# Mutations in a minibinder against a bacterial thioredoxin-like protein

The target is a bacterial protein containing a thioredoxin-like fold. Its site is largely helical, running from Glu26, Leu27 and the adjoining loop to a long helix near the C-terminus, where hydrophobic side chains lie among polar and acidic ones.

Target sequence: MNIKILGTGCARCHQLEKTAREAAKELGVDATVEEVKDFNKILAYNVLTTPGLVVNEQVVSSGKSLTKAEVTQLIINALDKEEHKKSS

Starting binder sequence: SRSELKAEAIDVLERAMREAKKFFDDDDEDLEEILDFLIVMKNIMIETRNSKKSIKALIKLVEKLMKKFGGKNKEIDELLDEFKNVLEKMLQ

Predicted complex (target, then binder):
């Protein structure tokens, strides 16, 4: 699983990254978490506002401060999608 | 059947939410946190196809909740354990 935080280094971007790392660890999910600060790369995801949350190259949230419970839901939703893509 | 297990899991989560609201004060931070996670688990049960990966992740999540909230209310503890047991059946 790949998780990207889209943002130019703001405090909310750092908090979202920390939240995503903690949620993935607590779920036992093998996830890479990285921050994308490059303006051109951020624009490529076509998000309206930062911080952006990208899971497996899909934007799942933008412009929101997410709770750990909300990030947890997004990670588990992505795990479910991964398994179904494999079986098709 | 998986549809019966899914319905059972959702019912257990709804019962756990009702017990938490009865036990904790409205302004208790623990109430807000446990309700947030119970709601998320219910949404996952409803909205996903409940793959083996998602069910295994839900088991980890409920184990964490049981560790954090264990010993505060016996009925909530039993409902979380019941939910975990239903998830384990879904893996079979």
């Amino acid at each position: 699983m790949n998780i990207k935080i889209l943002g130019t280094g703001c405090a909310r971007c750092h908090q979202l990254e920390k939240t995503a790392r903690e949620a993935a660890k607590e779920l036992g999910v093998d996830a890479t978490v990285e921050e994308v600060k490059d303006f051109n790369k951020i624009l490529a995801y076509n998000v309206l506002t930062t911080p952006g949350l990208v899971v497996n190259e899909q934007v799942v949230s933008s412009g929101k401060s997410l709770t750990k419970a909300e990030v947890t839901q997004l990670i588990i939703n992505a795990l479910d999608k991964e398994e179904h893509k494999k079986s098709s | 059947s998986r549809s019966e297990l899914k319905a059972e899991a959702i019912d257990v989560l709804e019962r756990a939410m009702r017990e938490a609201k009865k036990f904790f004060d409205d302004d208790d931070e623990d109430l807000e946190e446990i309700l947030d996670f119970l709601i998320v688990m219910k949404n996952i049960m409803i909205e996903t196809r409940n793959s083996k990966k998602s069910i295994k992740a839900l088991i980890k999540l409920v184990e964490k909740l049981m560790k954090k909230f264990g010993g505060k209310n016996k009925e909530i503890d039993e409902l979380l354990d019941e939910f975990k047991n239903v998830l384990e059946k879904m893996l079979q």

All structures and effects described here are computed, with each outcome resting on a model's assessment of the predicted interface, and none is measured.

The 92-residue starting binder, the initial running best, meets the site through helices 2 and 3 and the loop between them. Helix 2 lies against target Lys68, Ala69, Gln73 and Ile76. The loop and the start of helix 3 hydrogen-bond to target Asp80 and Glu83, and helix 3 continues toward target Leu27 and Glu26. Residues belong to the binder unless marked as the target's.

## Variant 1

With methionine in place of Ile44, threonine in place of Ser54, arginine in place of Ala57 and phenylalanine in place of Leu58, the binder scores far below the starting design. The model cannot place it reliably, so its contacts are unknown. Ile44 and Ala57 originally rest on target Ile76, and Ser54 hydrogen-bonds to target Asp80; larger side chains may crowd this area.

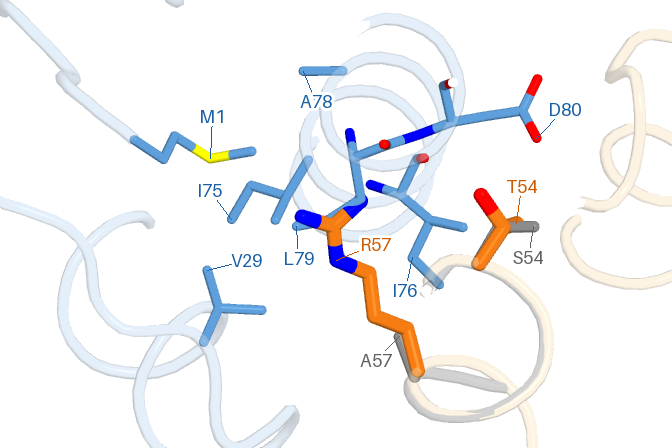
Arginine in place of Ala57 and threonine in place of Ser54, overlaid on the earlier pose near target Ile76, Leu79 and Asp80, with old side chains gray, new ones orange and target residues blue. The close-ups each come from a single predicted structure, whose polar contacts are dashed; the text goes by what most predictions agree on, which may be fewer bonds.

## Variant 2

This variant has valine in place of Ile44, alanine in place of Asn50, histidine in place of Lys60 and valine in place of Lys64, and is predicted to bind more tightly than the starting design. Val44 keeps target Ile76 but leaves target Gln73, which gains a hydrogen bond from Asn43. His60 covers target Gly28 as well as Leu27.

Val64 still contacts target Glu26, giving up a salt bridge but removing a positive charge near target Lys68. Relief of that repulsion and broader packing may outweigh the hydrogen bonds to target Asp80 lost at positions 50 and 54. All four mutations are carried forward.

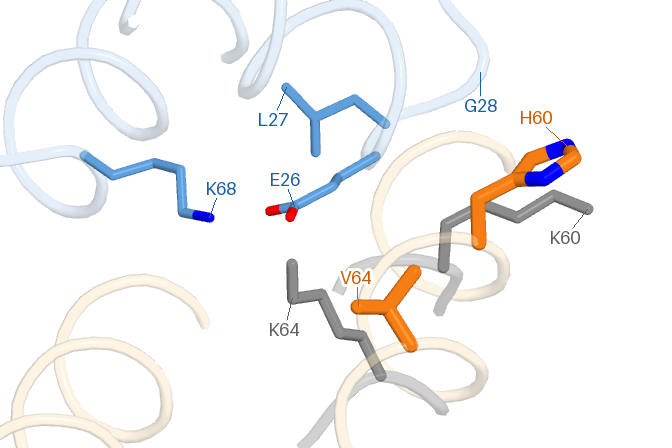
Histidine in place of Lys60 and valine in place of Lys64, with target Glu26, Leu27, Gly28 and Lys68.

## Variant 3

Isoleucine in place of Val40, leucine in place of Ala50, asparagine in place of Lys52 and valine in place of Leu61 are together expected to reduce affinity greatly. Ile40 retains target Ala69 and Gln73, and the Leu50 backbone bonds to target Asp80. However, Asn52 loses the backbone hydrogen bond to target Glu83, and the shorter Val61 only grazes target Leu27, suggesting that both ends of helix 3 loosen.

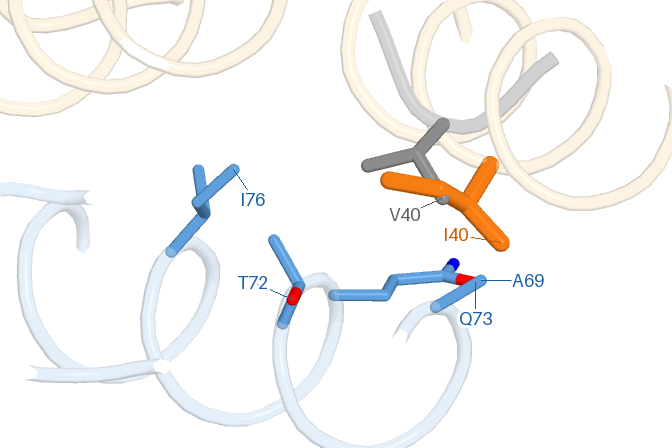
Isoleucine in place of Val40, beside target Ala69, Thr72, Gln73 and Ile76.

## Variant 4

Methionine in place of Phe37, phenylalanine in place of Asn43, aspartate in place of Ala50 and phenylalanine in place of Ser54 yield a variant that scores far below the running best. No dependable binding arrangement emerges. Possible causes include removing the ring that covers target Lys68, Ala69 and Thr72, losing the hydrogen bond to target Gln73, and placing acid and bulk near target Asp80.

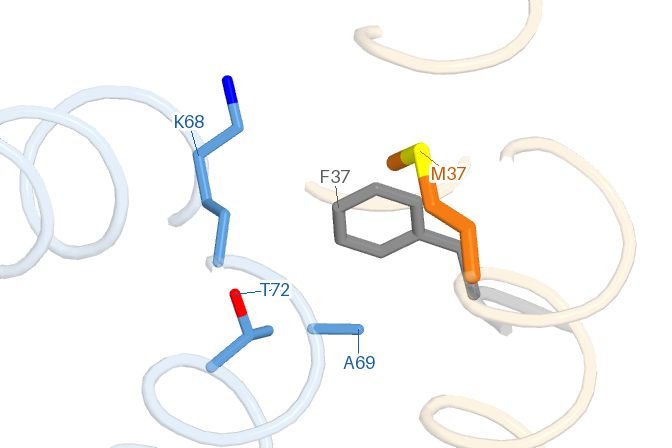
Methionine in place of Phe37, overlaid on the earlier pose with target Lys68, Ala69 and Thr72.

## Variant 5

Glycine in place of Asp77, in helix 4, is expected to enhance affinity. Neither residue makes sustained contact with the target, so the effect is presumably indirect. Ser54 regains its hydrogen bond to target Asp80 and Leu61 forms one with target Glu26, backbone to backbone, while Arg49 loses its bond to target His84. This variant becomes the running best.

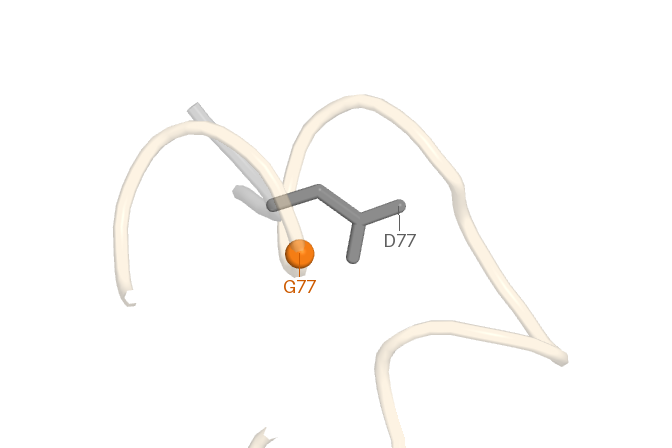
Glycine in place of Asp77, with no target residue near enough to show.

## Variant 6

With leucine in place of Arg49, arginine in place of Lys52, isoleucine in place of Ala57 and arginine in place of His60, the binder is predicted to bind much more weakly. Leu49 reaches target His84, and Ile57 adds contacts with target Ile76 and Leu79. Yet position 60 leaves target Gly28, and the backbone bonds from positions 52 and 61 to target Glu83 and Glu26 disappear. Extra bulk at 57 may displace helix 3.

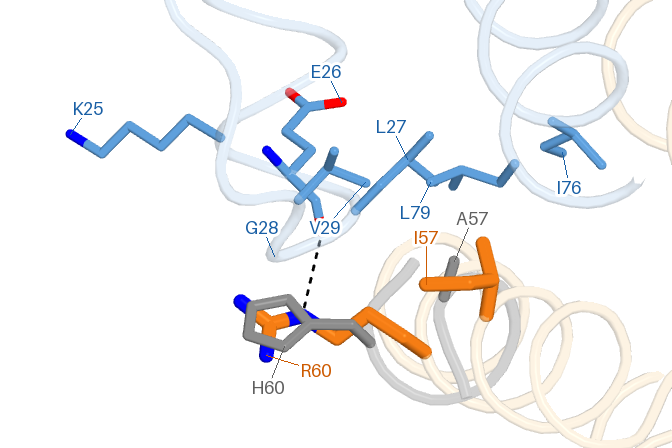
Arginine in place of His60 and isoleucine in place of Ala57, near target Glu26, Leu27, Gly28, Ile76 and Leu79.

## Variant 7

A variant carrying serine in place of Glu33, leucine in place of Val40, serine in place of Arg49 and proline in place of Ala50 scores below the running best. Both serines lose their predecessors' marginal contacts, while Pro50, like alanine, just brushes target Asp80. Leu40 additionally reaches target Thr72, but Asn43 no longer bonds to target Gln73. Isoleucine at 40 coincided with the same loss, so larger residues there may disturb this bond.

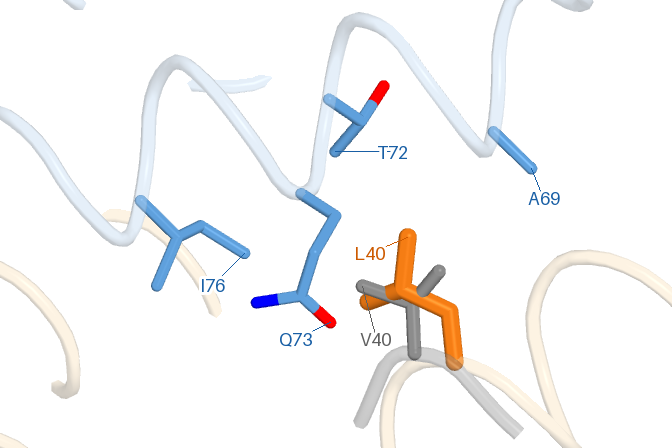
Leucine in place of Val40, beside target Ala69, Thr72, Gln73 and Ile76.

## Variant 8

Aspartate in place of Glu33, glutamate in place of Arg49, glutamine in place of Lys52 and phenylalanine in place of Leu61 are expected to reduce affinity sharply. Glu49 meets target His84, but Gln52 loses the backbone bond to target Glu83. Phe61 spreads over target Glu26, Leu27 and Thr72 without leucine's backbone bond. Its ring may push helix 2 aside, since Phe37 leaves target Thr72 and Asn43 releases target Gln73.

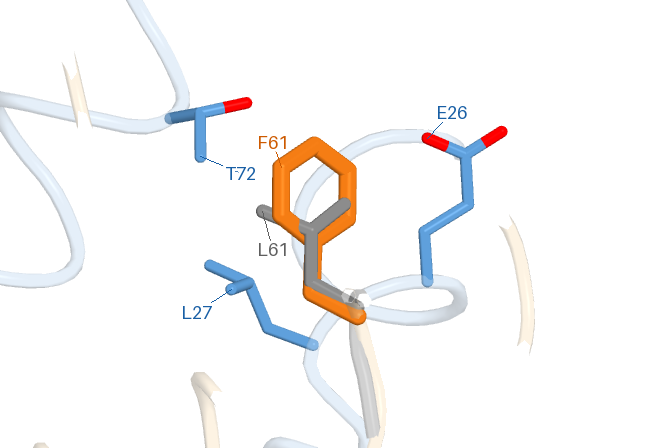
Phenylalanine in place of Leu61, with target Glu26, Leu27 and Thr72.

## Variant 9

Combining arginine in place of Asn43, arginine in place of Lys52, isoleucine in place of Lys53 and phenylalanine in place of Leu61 gives a binder predicted to bind far more weakly. Positions 43 and 52 lose their hydrogen bonds to target Gln73 and Glu83. Ile53 still lies against target Leu79 but lacks lysine's salt bridge to target Glu82 and backbone bond to target Glu83, probably a costly exchange on an acidic surface. Phe61 again takes over target Thr72 from Phe37.

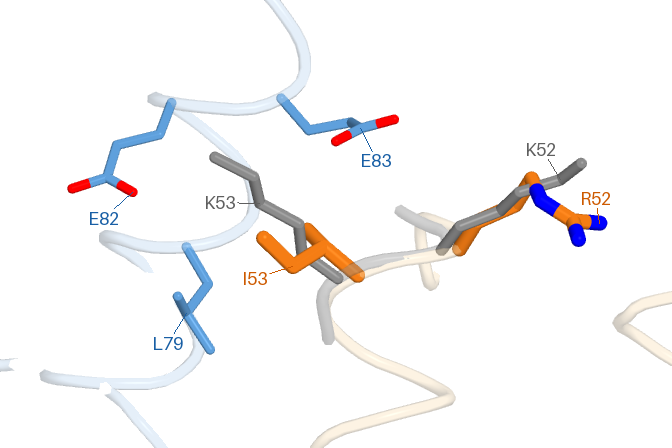
Isoleucine in place of Lys53 and arginine in place of Lys52, near target Leu79, Glu82 and Glu83.

## Variant 10

With lysine in place of Glu32, asparagine in place of Ile39, glycine in place of Arg49 and arginine in place of Lys52, the binder scores above the running best. Positions 32 and 39 remain without lasting target contacts. Gly49 forms a backbone hydrogen bond to target His84, which arginine only skimmed, perhaps because glycine lets the loop bend more freely. Arg52 here preserves the backbone bond to target Glu83. The individual contributions are unresolved, and all four mutations enter the running best.

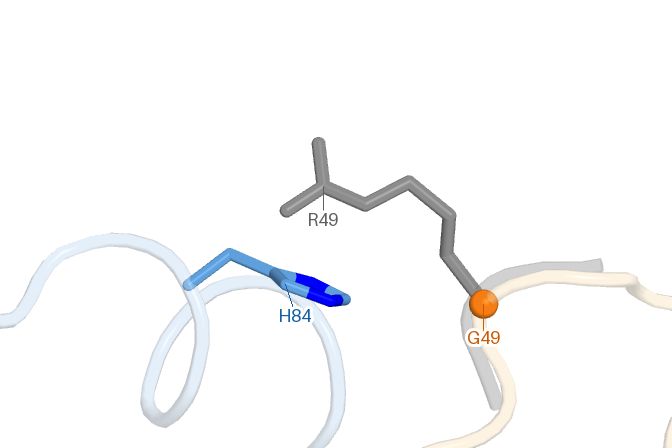
Glycine in place of Arg49, beside target His84.

## Variant 11

Glutamine in place of Asn85 leaves predicted affinity essentially unchanged. Neither amide at this helix 4 position engages the target, and asparagine is retained.

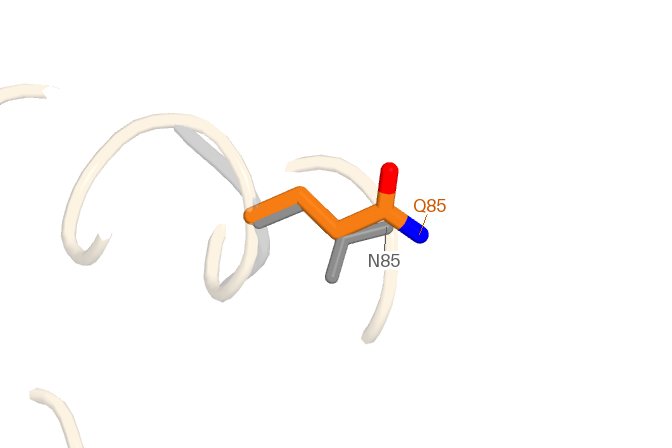
Glutamine in place of Asn85, with no target residue within drawing range.

## Variant 12

Arginine in place of Val40, glutamate in place of Ser54, tyrosine in place of Leu58 and phenylalanine in place of His60 give a variant that scores far below the running best. Its placement is too uncertain to assign contacts. Arginine may not fit where valine meets target Ala69 and Gln73, and glutamate would put a negative charge where serine bonds to target Asp80.

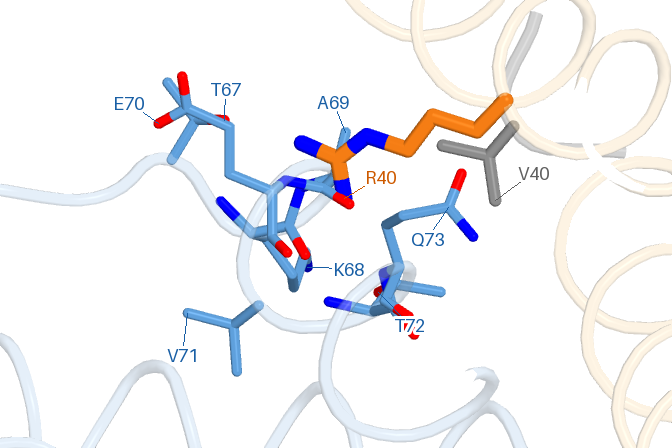
Arginine in place of Val40, overlaid on the earlier pose near target Lys68, Ala69, Thr72 and Gln73.

## Variant 13

This variant, with threonine in place of Asn43, phenylalanine in place of Arg52, methionine in place of Leu58 and arginine in place of Leu61, is predicted to bind more weakly. Phe52 keeps the backbone bond to target Glu83, and Met58 stays peripheral. Arg61 preserves leucine's contacts and adds a salt bridge to target Glu26. These may not compensate for Thr43, which fails to hydrogen-bond to target Gln73.

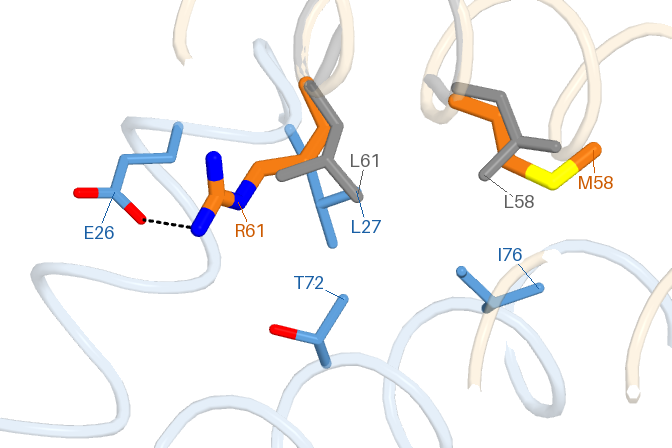
Arginine in place of Leu61 and methionine in place of Leu58, near target Glu26, Leu27, Thr72 and Ile76.

## Variant 14

With isoleucine in place of Val12, the binder scores about level with the running best. This conservative helix 1 mutation makes no persistent target contact and is not adopted.

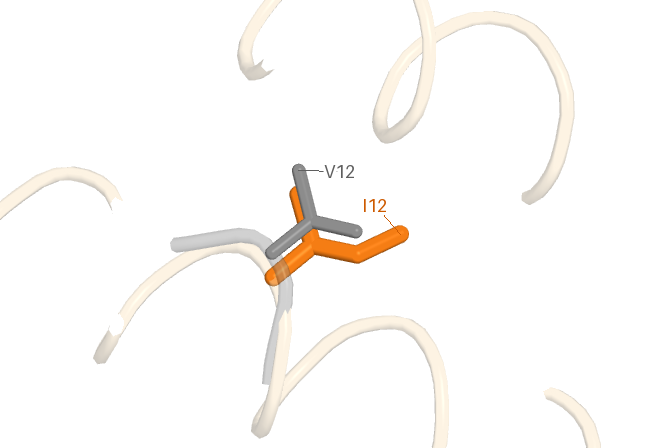
Isoleucine in place of Val12, with no target residue close enough to appear.

## Variant 15

Tyrosine in place of Asp36, threonine in place of Ala50, methionine in place of Arg52 and glutamine in place of Ser54 are expected to reduce affinity substantially. Tyr36 stays on target Ala69, but Thr50 and Met52 disengage. Gln54 bonds to the backbone of target Ile76 instead of to target Asp80. Ser51 also loses its bonds to target Asp80, and Asn43 its bond to target Gln73. The longer glutamine may pry the loop away.

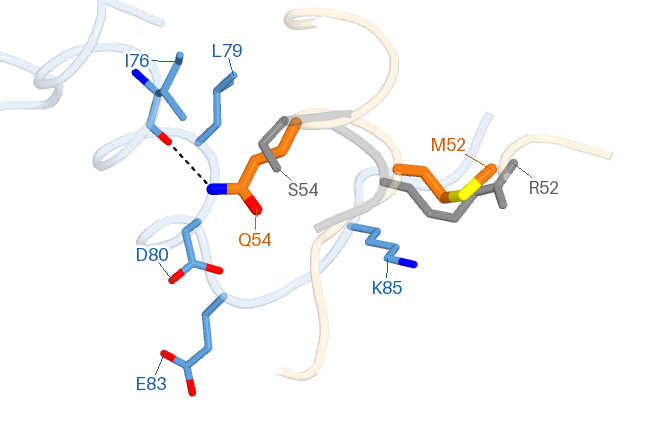
Glutamine in place of Ser54 and methionine in place of Arg52, near target Ile76, Leu79, Asp80 and Glu83.

## Variant 16

Valine in place of Ile10 has no appreciable effect on predicted affinity. Neither side chain at this helix 1 position holds a contact with the target, and isoleucine stays.

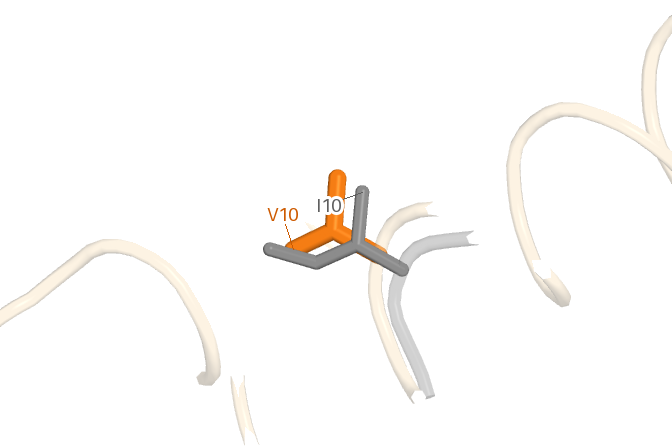
Valine in place of Ile10, with no target residue in view.

## The final design and what the target favors

The best design is variant 10, which includes the mutations of variants 2 and 5. It scores far above the starting design, and its interface is modelled with confidence.

Final binder sequence: SRSELKAEAIDVLERAMREAKKFFDDDDEDLKEILDFLNVMKNVMIETGASRKSIKALIHLVEVLMKKFGGKNKEIGELLDEFKNVLEKMLQ

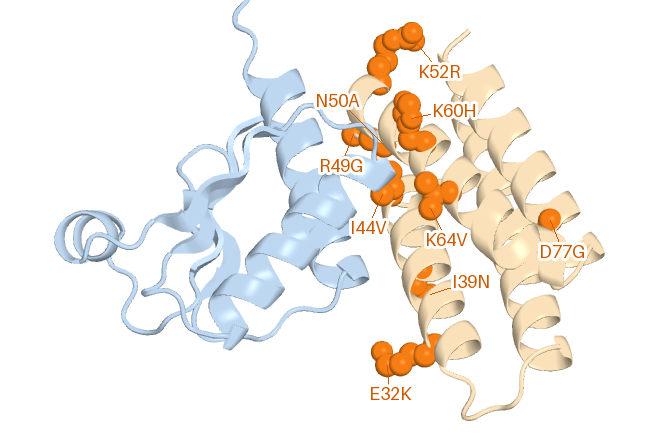
The final complex, with the target pale blue, the binder pale orange and side chains that differ from the start as orange spheres.

Most mutations were tested in groups, so preferences at individual positions are inferences. On helix 2, the predictions favor an aromatic ring at 37 over target Lys68, Ala69 and Thr72, compact valines at 40 and 44 against target Ala69 and Ile76 respectively, and asparagine at 43 to hydrogen-bond with target Gln73.

Around the loop, they favor small residues that allow close hydrogen bonding: Gly49 to target His84, Ser51 to target Asp80 and Glu83, and Ser54 to target Asp80. Position 52 holds target Glu83 through its backbone, while Lys53 supplies both a positive charge for target Glu82 and packing against target Leu79. Further along helix 3, they favor Ala57, His60 and Leu61 around target Leu27, with uncharged Val64 against target Glu26.

The predictions disfavor enlarging positions 40, 54 and 57, replacing Asn43 or Leu61, and removing the charge at 53. Added packing repeatedly fails to improve predicted affinity when hydrogen bonds to target Gln73, Asp80 or Glu83 are lost alongside it.